Nanobody design against a DUF1318 domain-containing protein

The target was a DUF1318 domain-containing protein from Alphaproteobacteria.

Target sequence: MKRMMALAGVFLLLSAPAMAQNMTPRGWDGLDDAKVQGLVGERYDGYVAPVREDVPQDMLPSIESINNERLERYEAIAERNRLELQAVQGLAGEKLIEMTPEGQYVMPQEGQWVRKNNNSHP

Starting nanobody, numbered sequentially along the chain: DVQLVESGGGLVQAGGSLRLSCAASGFTFSRFIMYWGRQAPGKGREWVSGIGGKGRYTAYASSVKGRFTISRDNAKNTLYLQMNNLKPEDTALYYCVKIGNEDDINLFDDDAENYWGQGTQVTVSS

Predicted structure:
Amino acid sequence: MKRMMALAGVFLLLSAPAMAQNMTPRGWDGLDDAKVQGLVGERYDGYVAPVREDVPQDMLPSIESINNERLERYEAIAERNRLELQAVQGLAGEKLIEMTPEGQYVMPQEGQWVRKNNNSHP
Amino acid sequence: DVQLVESGGGLVQAGGSLRLSCAASGFTFSRFIMYWGRQAPGKGREWVSGIGGKGRYTAYASSVKGRFTISRDNAKNTLYLQMNNLKPEDTALYYCVKIGNEDDINLFDDDAENYWGQGTQVTVSS
């Protein structure tokens, strides 16, 4: 006889400012929504960034958190394989841009945001 | 179905040059990151150089940077490694490697579906 315990997850509200309380550890879900809305995109060097300077300020800590996790992964790859970090970043960036769905933003070259188009993936 | 066939290895004097080739088949070559690995006698595998699917981005281990050049010809489904100023420590079996499947960004995970060729021997005498 098995009992399944469902935890009704209520995040702790103690001492948290509204902005800190809205920071979710589920960066992938938040990132995906932000990409679909055209607010963030994939850069040539393997990091995400705001497409425009006027993105909601509460998104910036989430972007930083995602990029810190990516940096740690790129550093581990570089150290394990005795590579320059920038080379790992560039290889990852090219792949992440290639995987980006049609209609979302990418920066294939520094300073140049473009939208992926219909001809990218048949 | 994935096949990777390396060639171009051999015996060469220190300071010499070799050009390795890898003929690839069984996949859409231009969609994949490719790299060269090597294994010296009595040592583990070492990553040498990688190149993005379009050939735009390249990466080199610090021990070979400035001496080795990776390139690819997507029309011929062929990966290359130009090795100049060879040293005895470059002596190894060199492998052509295809990084996992198209959606995998784990660039260097041995447990991924990376495919390895049989290798081509490079021996550098002093």
């Amino acid at each position: 006889m098995k009992r399944m315990m469902a935890l009704a997850g209520v995040f702790l509200l103690l001492s948290a400012p509204a902005m800190a309380q809205n920071m979710t550890p589920r960066g992938w879900d938040g990132l995906d929504d932000a990409k679909v809305q055209g607010l963030v995109g994939e850069r040539y060097d393997g990091y995400v960034a705001p497409v425009r300077e006027d993105v909601p300020q509460d998104m910036l800590p989430s972007i930083e958190s995602i990029n810190n996790e990516r940096l740690e992964r790129y550093e581990a790859i570089a150290e394990r394989n005795r590579l320059e970090l920038q080379a790992v970043q560039g290889l990852a960036g090219e792949k992440l841009i290639e995987m980006t769905p049609e209609g979302q933003y990418v920066m294939p070259q520094e300073g140049q945001w473009v939208r992926k188009n219909n001809n990218s993936h048949p | 179905d994935v096949q990777l066939v390396e060639s171009g290895g051999g015996l060469v004097q220190a300071g010499g040059s070799l050009r390795l080739s890898c003929a690839a088949s069984g996949f859409t070559f231009s969609r994949f990151i490719m790299y060269w690995g090597r294994q010296a006698p009595g040592k583990g595998r070492e990553w040498v150089s990688g190149i993005g699917g379009k050939g735009r981005y390249t990466a080199y281990a610090s021990s070979v940077k400035g001496r080795f050049t990776i390139s690819r010809d997507n029309a011929k489904n062929t990966l290359y490694l130009q090795m100049n100023n060879l040293k005895p420590e470059d002596t190894a079996l060199y492998y052509c490697v295809k990084i996992g499947n198209e959606d995998d960004i784990n660039l260097f995970d041995d447990d991924a579906e990376n495919y390895w060729g049989q290798g081509t021997q490079v021996t550098v005498s002093s």

All structures and binding outcomes described here were computed, and none was measured in an experiment.

The first variant combined I51A in the nanobody's CDR2 loop with L107K in CDR3. Ile51 had only grazed the target's Leu91, while Leu107 packed against its Ala92. Predicted binding was reduced, and no reliable pose emerged. A charged lysine may fit poorly against this nonpolar surface, though the two replacements could not be separated.

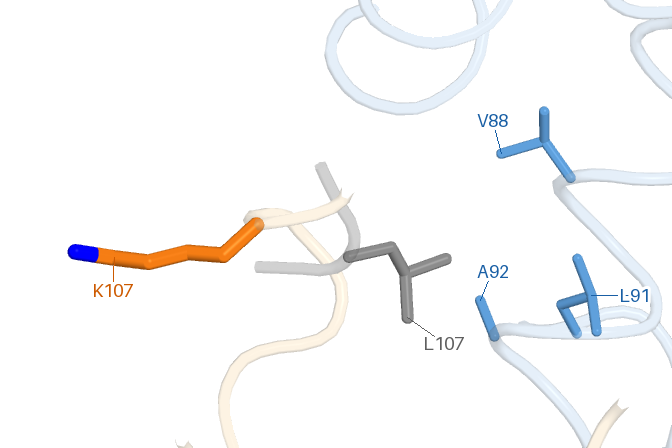
L107K is overlaid on the earlier pose near target Val88, Leu91 and Ala92, with the old side chain gray, the new one orange and target residues blue. Throughout, dashed lines are the polar contacts of just the one model drawn; some don't hold up in repeat predictions, and the text doesn't count them.

R31G and I105F came next. Arg31, in CDR1, had brushed the target's Lys95 and Glu98, and Ile105, in CDR3, lay against its Leu96 and Met99. The modelled interaction got weaker. With no trustworthy pose, the cause stayed open: glycine could have loosened CDR1, or the phenyl ring could have been awkward to accommodate.

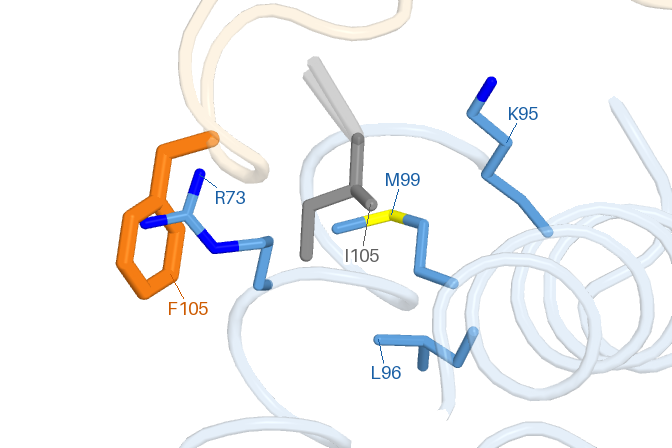
I105F is overlaid on the earlier pose near target Arg73, Lys95, Leu96 and Met99.

Another variant paired A59W with I105M, changing a CDR2 alanine that touched the target's Ala87 and Leu91 along with the isoleucine beside Leu96 and Met99. The pair was computed to be unfavorable, and the binder's placement was uncertain. Tryptophan may have crowded a space that suited alanine, but the more flexible methionine could also have contributed.

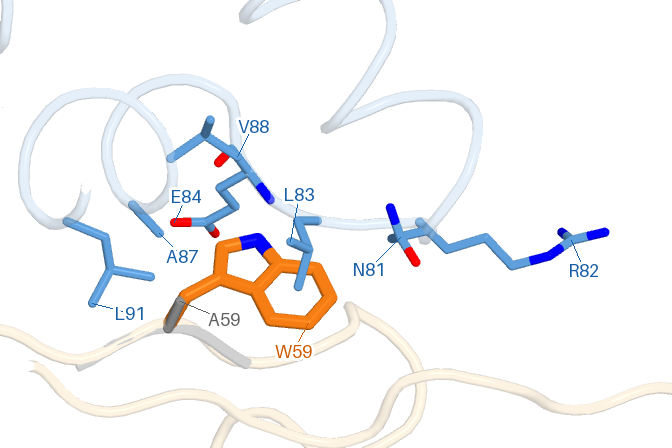
A59W is overlaid on the earlier pose near target Glu84, Ala87, Val88 and Leu91.

G53S alone altered a CDR2 glycine in marginal contact with the target's Glu94. Predicted binding was reduced, again without a dependable pose. Glycine allows backbone angles that other residues resist, and the loop may have needed that freedom.

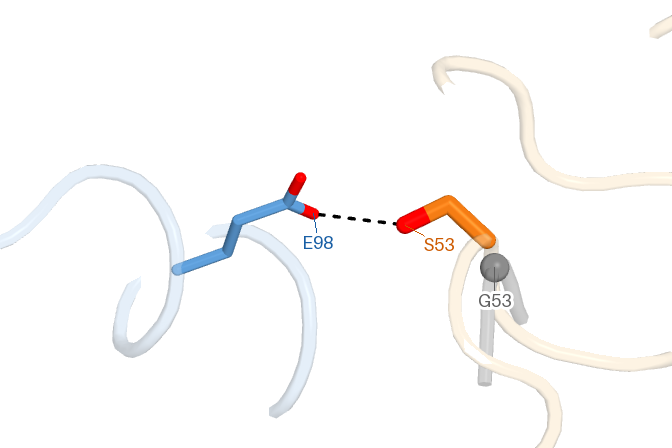
G53S is shown with target Glu98.

Y57A removed a CDR2 aromatic ring that rested on the target's Gly90, Leu91 and Glu94. The modelled interaction got stronger, and this variant became the current lead. Ala57 kept those contacts, while its backbone and those of the binder's Gly55 and Arg56 gained hydrogen bonds to Glu94. The smaller side chain probably let the loop settle around the glutamate.

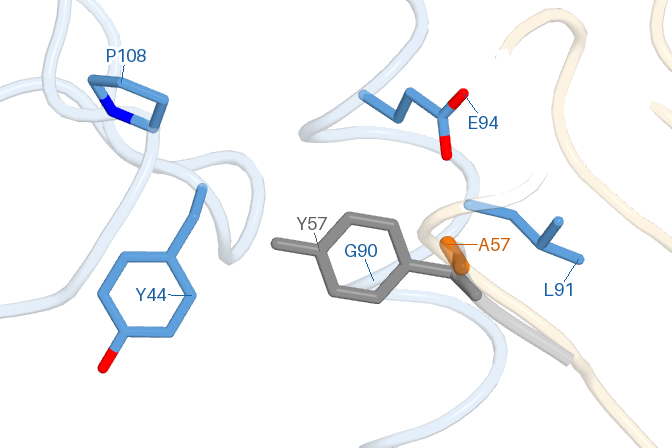
Y57A is shown with target Gly90, Leu91 and Glu94.

I33W and I105V were then tried on the current lead, where CDR1's Ile33 packed against the target's Lys95 and Ile105 against Leu96. Predicted binding was sharply reduced, and the complex could not be modelled with confidence. Excess bulk at position 33, lost packing at 105, or both might explain it.

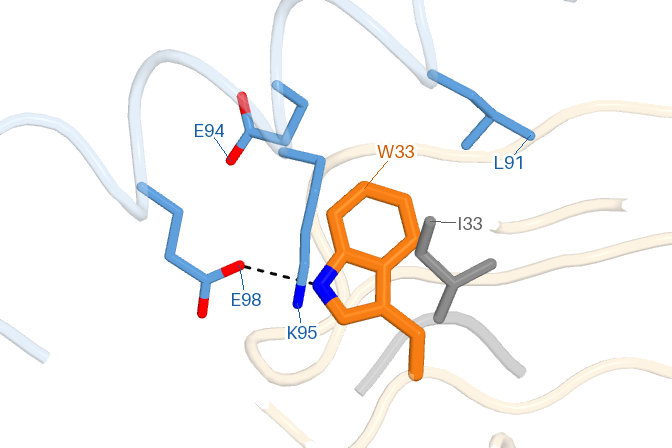
I33W is shown with target Leu91, Glu94, Lys95 and Glu98.

The next variant carried R56I and L107V. Arg56 had bonded to the target's Glu94 through its backbone, and Leu107 by now only skimmed Leu91. The modelled interaction got much stronger, making this the current lead. Ile56 kept the bond and also packed against Glu94, while Val107 nestled against Ala92 and Lys95. Elsewhere, the binder's Ile33 reached Leu91, Phe108 met Val88, and Asp110 formed a salt bridge with Arg80, although Ala57 lost its packing on Glu94. The branched nonpolar side chains seemed to improve the overall fit, but neither could be credited alone.

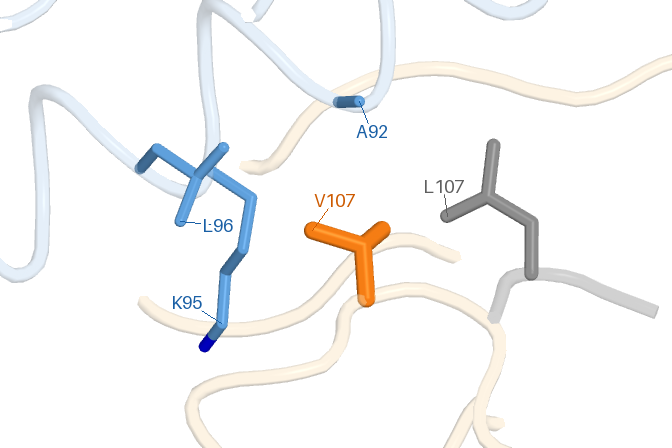
L107V is shown near target Ala92, Lys95 and Leu96, with the old binder overlaid on the new pose.

I33A shortened the side chain that now lay against the target's Leu91 and Lys95. It was computed to be highly unfavorable. Alanine made no lasting contact, and the framework residue Trp47 also lost Leu91. Isoleucine probably filled the space between the leucine and the lysine's hydrocarbon stem. Together with the earlier tryptophan variant, this suggested a need for a medium-sized side chain.

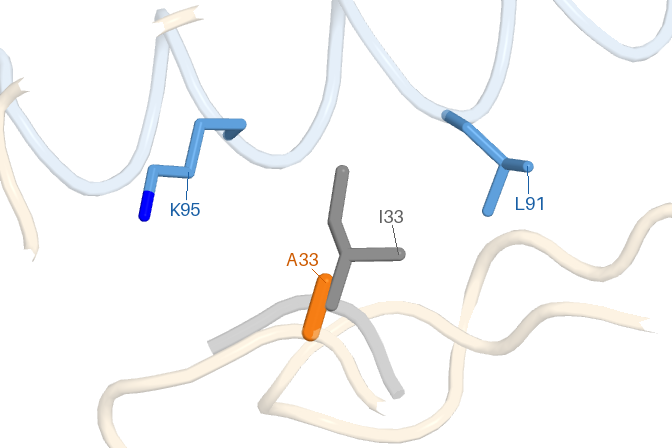
I33A is shown with target Leu91 and Lys95.

G53S returned alongside V107I. In the current lead, the backbone of Gly53 bonded to the target's Glu94, and Val107 touched Ala92 and Lys95. Predicted binding was reduced. The pose shifted, with Ser53 bonding to Glu98 and Ile107 lying against Leu91. The binder's Lys54 gained a salt bridge to Glu98, but the Ile33 contact with Leu91 and the Asp110 bridge to Arg80 disappeared. The new contacts apparently did not make up for those lost. Serine had already been unfavorable alone, so the isoleucine's share was unclear.

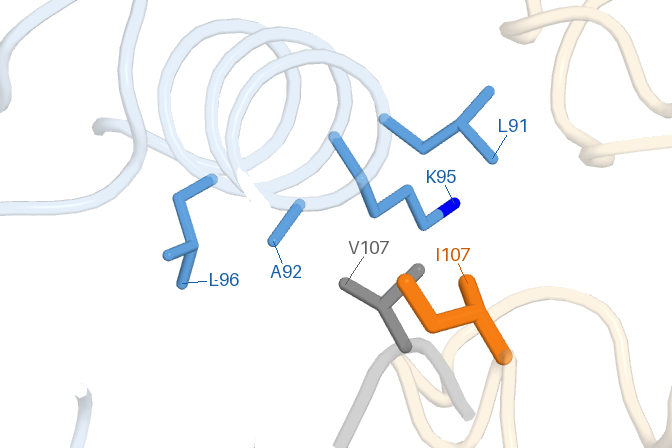
V107I is shown with target Leu91, Ala92, Lys95 and Leu96.

I56L was combined with F108R. Ile56 packed against and bonded to the target's Glu94, while Phe108, in CDR3, covered Ile77, Val88 and Leu91. The modelled interaction got much weaker. Leu56 preserved its contacts, but Arg108 ended up against the target's Arg80 in a shifted pose, and the binder's Ile33 and Trp47 lost Leu91. Uncovering a hydrophobic patch while bringing two positive charges together was the likelier cause, although it was not tested separately.

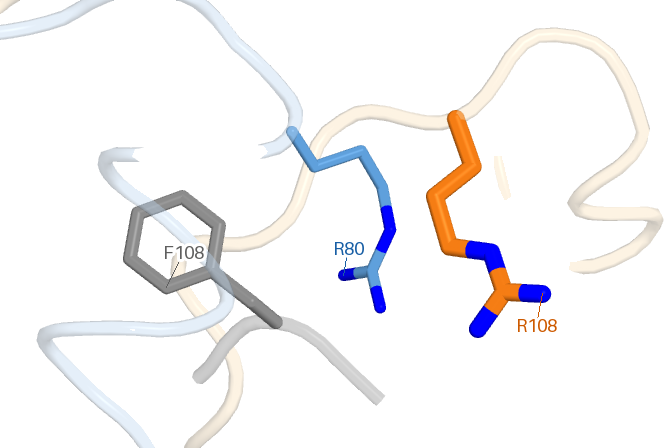
F108R is shown near target Arg80, with the old binder overlaid on the new pose.

A57I and D109Q followed. Ala57 sat against the target's Gly90 and Leu91 and bonded to Glu94, whereas Asp109, in CDR3, scarcely reached Arg73. Predicted binding was greatly reduced. Ile57 still packed in a shifted pose, but positions 55, 56 and 57 all lost their backbone bonds to Glu94, and Gln109 found no stable partner. As with tyrosine, bulk at 57 seemed to hold the loop off the glutamate, though removing the charge at 109 may also have mattered.

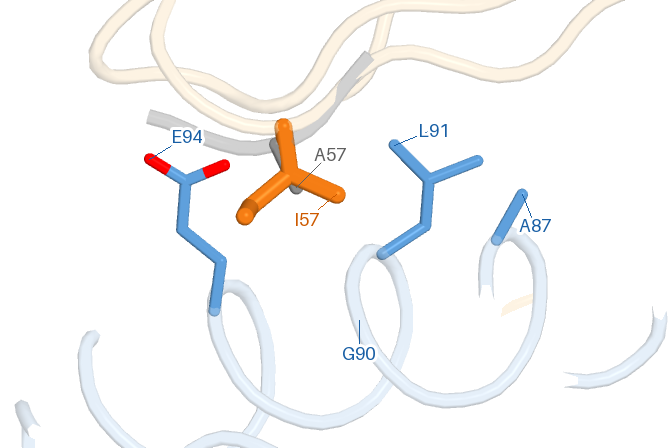
A57I is shown with target Ala87, Gly90, Leu91 and Glu94.

K54H and I56D changed two CDR2 residues whose backbones bonded to the target's Glu94, with Ile56 also packing against it. This combination was computed to be strongly unfavorable. His54 kept its bond and added packing, but Asp56 lost both interactions and placed a negative charge beside Glu94. Repulsion was a plausible explanation, perhaps compounded by losing the lysine's positive charge.

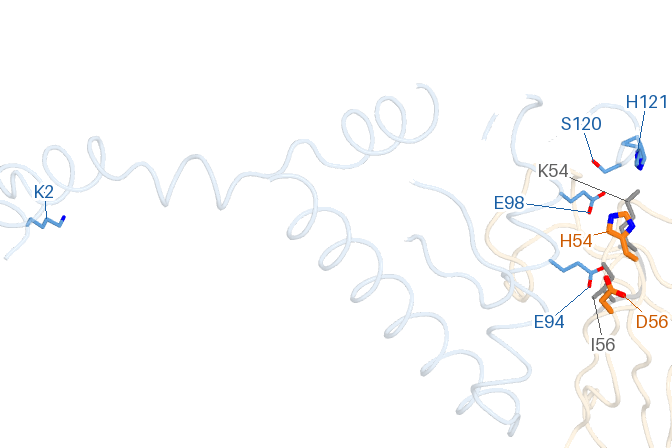
K54H and I56D are shown with nearby target residues, including Glu94 and Glu98.

T28A and G55D replaced a CDR1 threonine with no persistent target contact and a CDR2 glycine whose backbone bonded to the target's Glu94. The modelled interaction got weaker. Ala28 remained out of contact, and Asp55 hardly reached Glu94, although the binder's Lys54 gained a salt bridge to Glu98. Aspartate may have distorted the turn or been repelled by the glutamate.

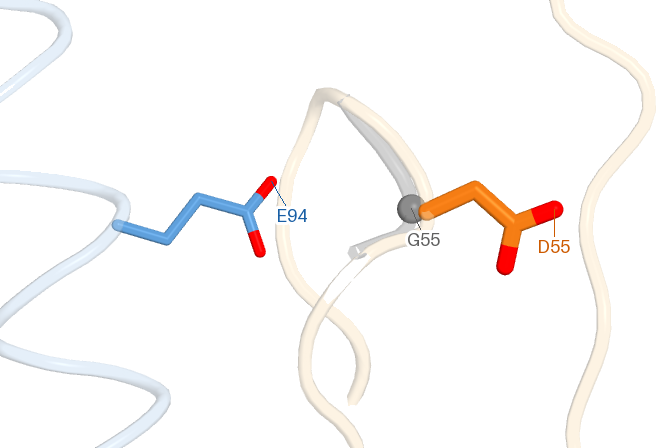
G55D is shown with target Glu94.

I99D and D109E both lay in CDR3, where Ile99 had no consistent target contact and Asp109 only grazed the target's Arg73. Predicted binding was improved, and this variant became the current lead. Asp99 formed a salt bridge with Lys95, and the longer Glu109 formed one with Arg80. The binder's Lys54 also paired with Glu98, while Arg31 lost a backbone bond to Lys95 and Trp47 lost some packing. Matching the target's positive charges probably outweighed those losses, though the gain could not be divided between the replacements.

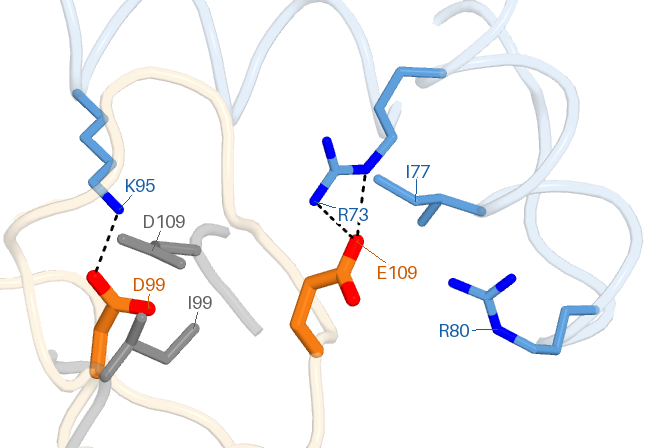
D109E and I99D are shown near target Arg73, Ile77, Arg80 and Lys95, with the old binder overlaid on the new pose.

N101H and F108L also changed CDR3. The backbone of Asn101 bonded to the target's Lys95, while Phe108 packed against Leu83 and Leu91 and made a backbone bond to Asn81. Predicted binding was essentially unchanged, so the current lead stayed. His101 kept its bond, and Leu108 covered Ile77, Leu83 and Leu91 without the bond to Asn81. Position 108 therefore appeared to need hydrophobic bulk more than an aromatic ring.

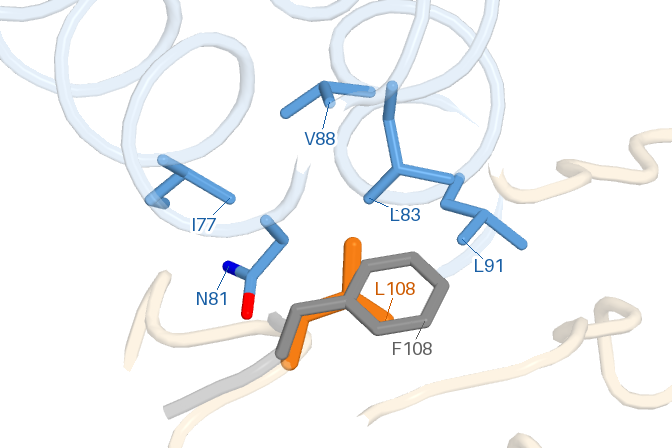
F108L is shown with target Ile77, Asn81, Leu83, Val88 and Leu91.

I51Q put a polar side chain at the CDR2 position that lightly touched the target's Leu91. The modelled interaction stayed about the same, and the replacement was not kept. Gln51 made equally little contact, suggesting that this position contributed little directly.

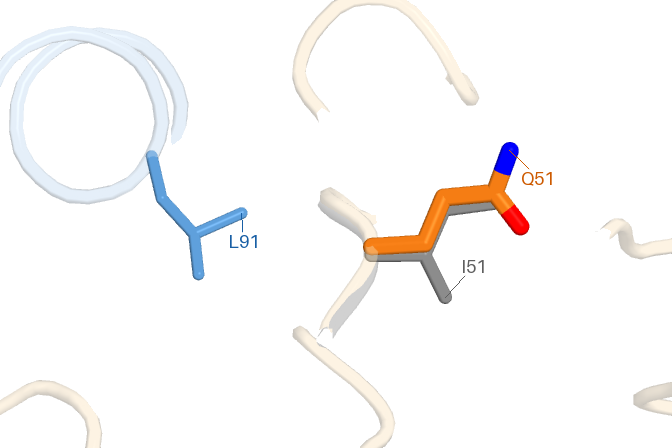
I51Q is shown with target Leu91.

The best design carried R56I, Y57A, I99D, L107V and D109E. Its predicted binding was greatly improved over the start, and its interface was modelled with confidence.

Final sequence: DVQLVESGGGLVQAGGSLRLSCAASGFTFSRFIMYWGRQAPGKGREWVSGIGGKGIATAYASSVKGRFTISRDNAKNTLYLQMNNLKPEDTALYYCVKDGNEDDINVFEDDAENYWGQGTQVTVSS

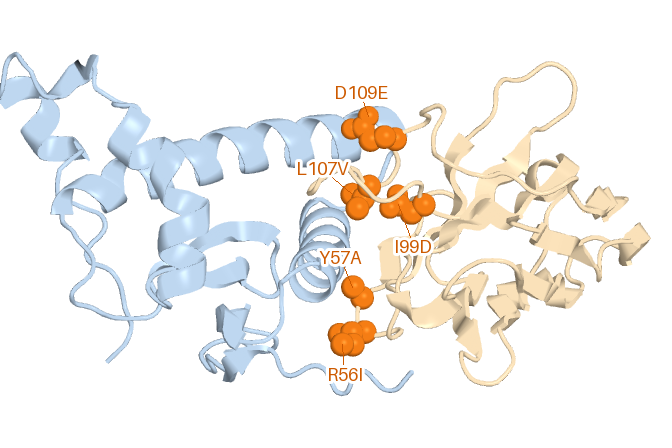
The whole final complex is shown with the target pale blue, the binder pale orange and the side chains that differ from the start as orange spheres.

The predictions favored a binder that covered the nonpolar surface of two target helices and their connecting loop while pairing with the surrounding charges. The target's Glu94 was a focal point, hydrogen-bonded by the backbone of binder residues 53 to 57. That loop fared best with glycines at 53 and 55, isoleucine at 56 and a small alanine at 57.

Around the target's Leu83, Leu91, Ala92 and Lys95, the favored binder side chains were nonpolar and closely sized: isoleucine at 33, valine at 107, and phenylalanine or leucine at 108. Ile105 lay against Tyr74 and Leu96 and Ala59 against Ala87, although neither was changed alone. Acidic binder residues at 99 and 109 paired with the target's Lys95 and Arg80, while basic ones at 31 and 54 met Glu98 and the framework's Lys65 met Glu84.

The predictions argued against serine at binder position 53, bulk at 57 or 59, a much smaller or larger residue at 33, positive charge at 107 or 108, and negative charge beside the target's Glu94. Several of these warnings rested on paired replacements and remained tentative.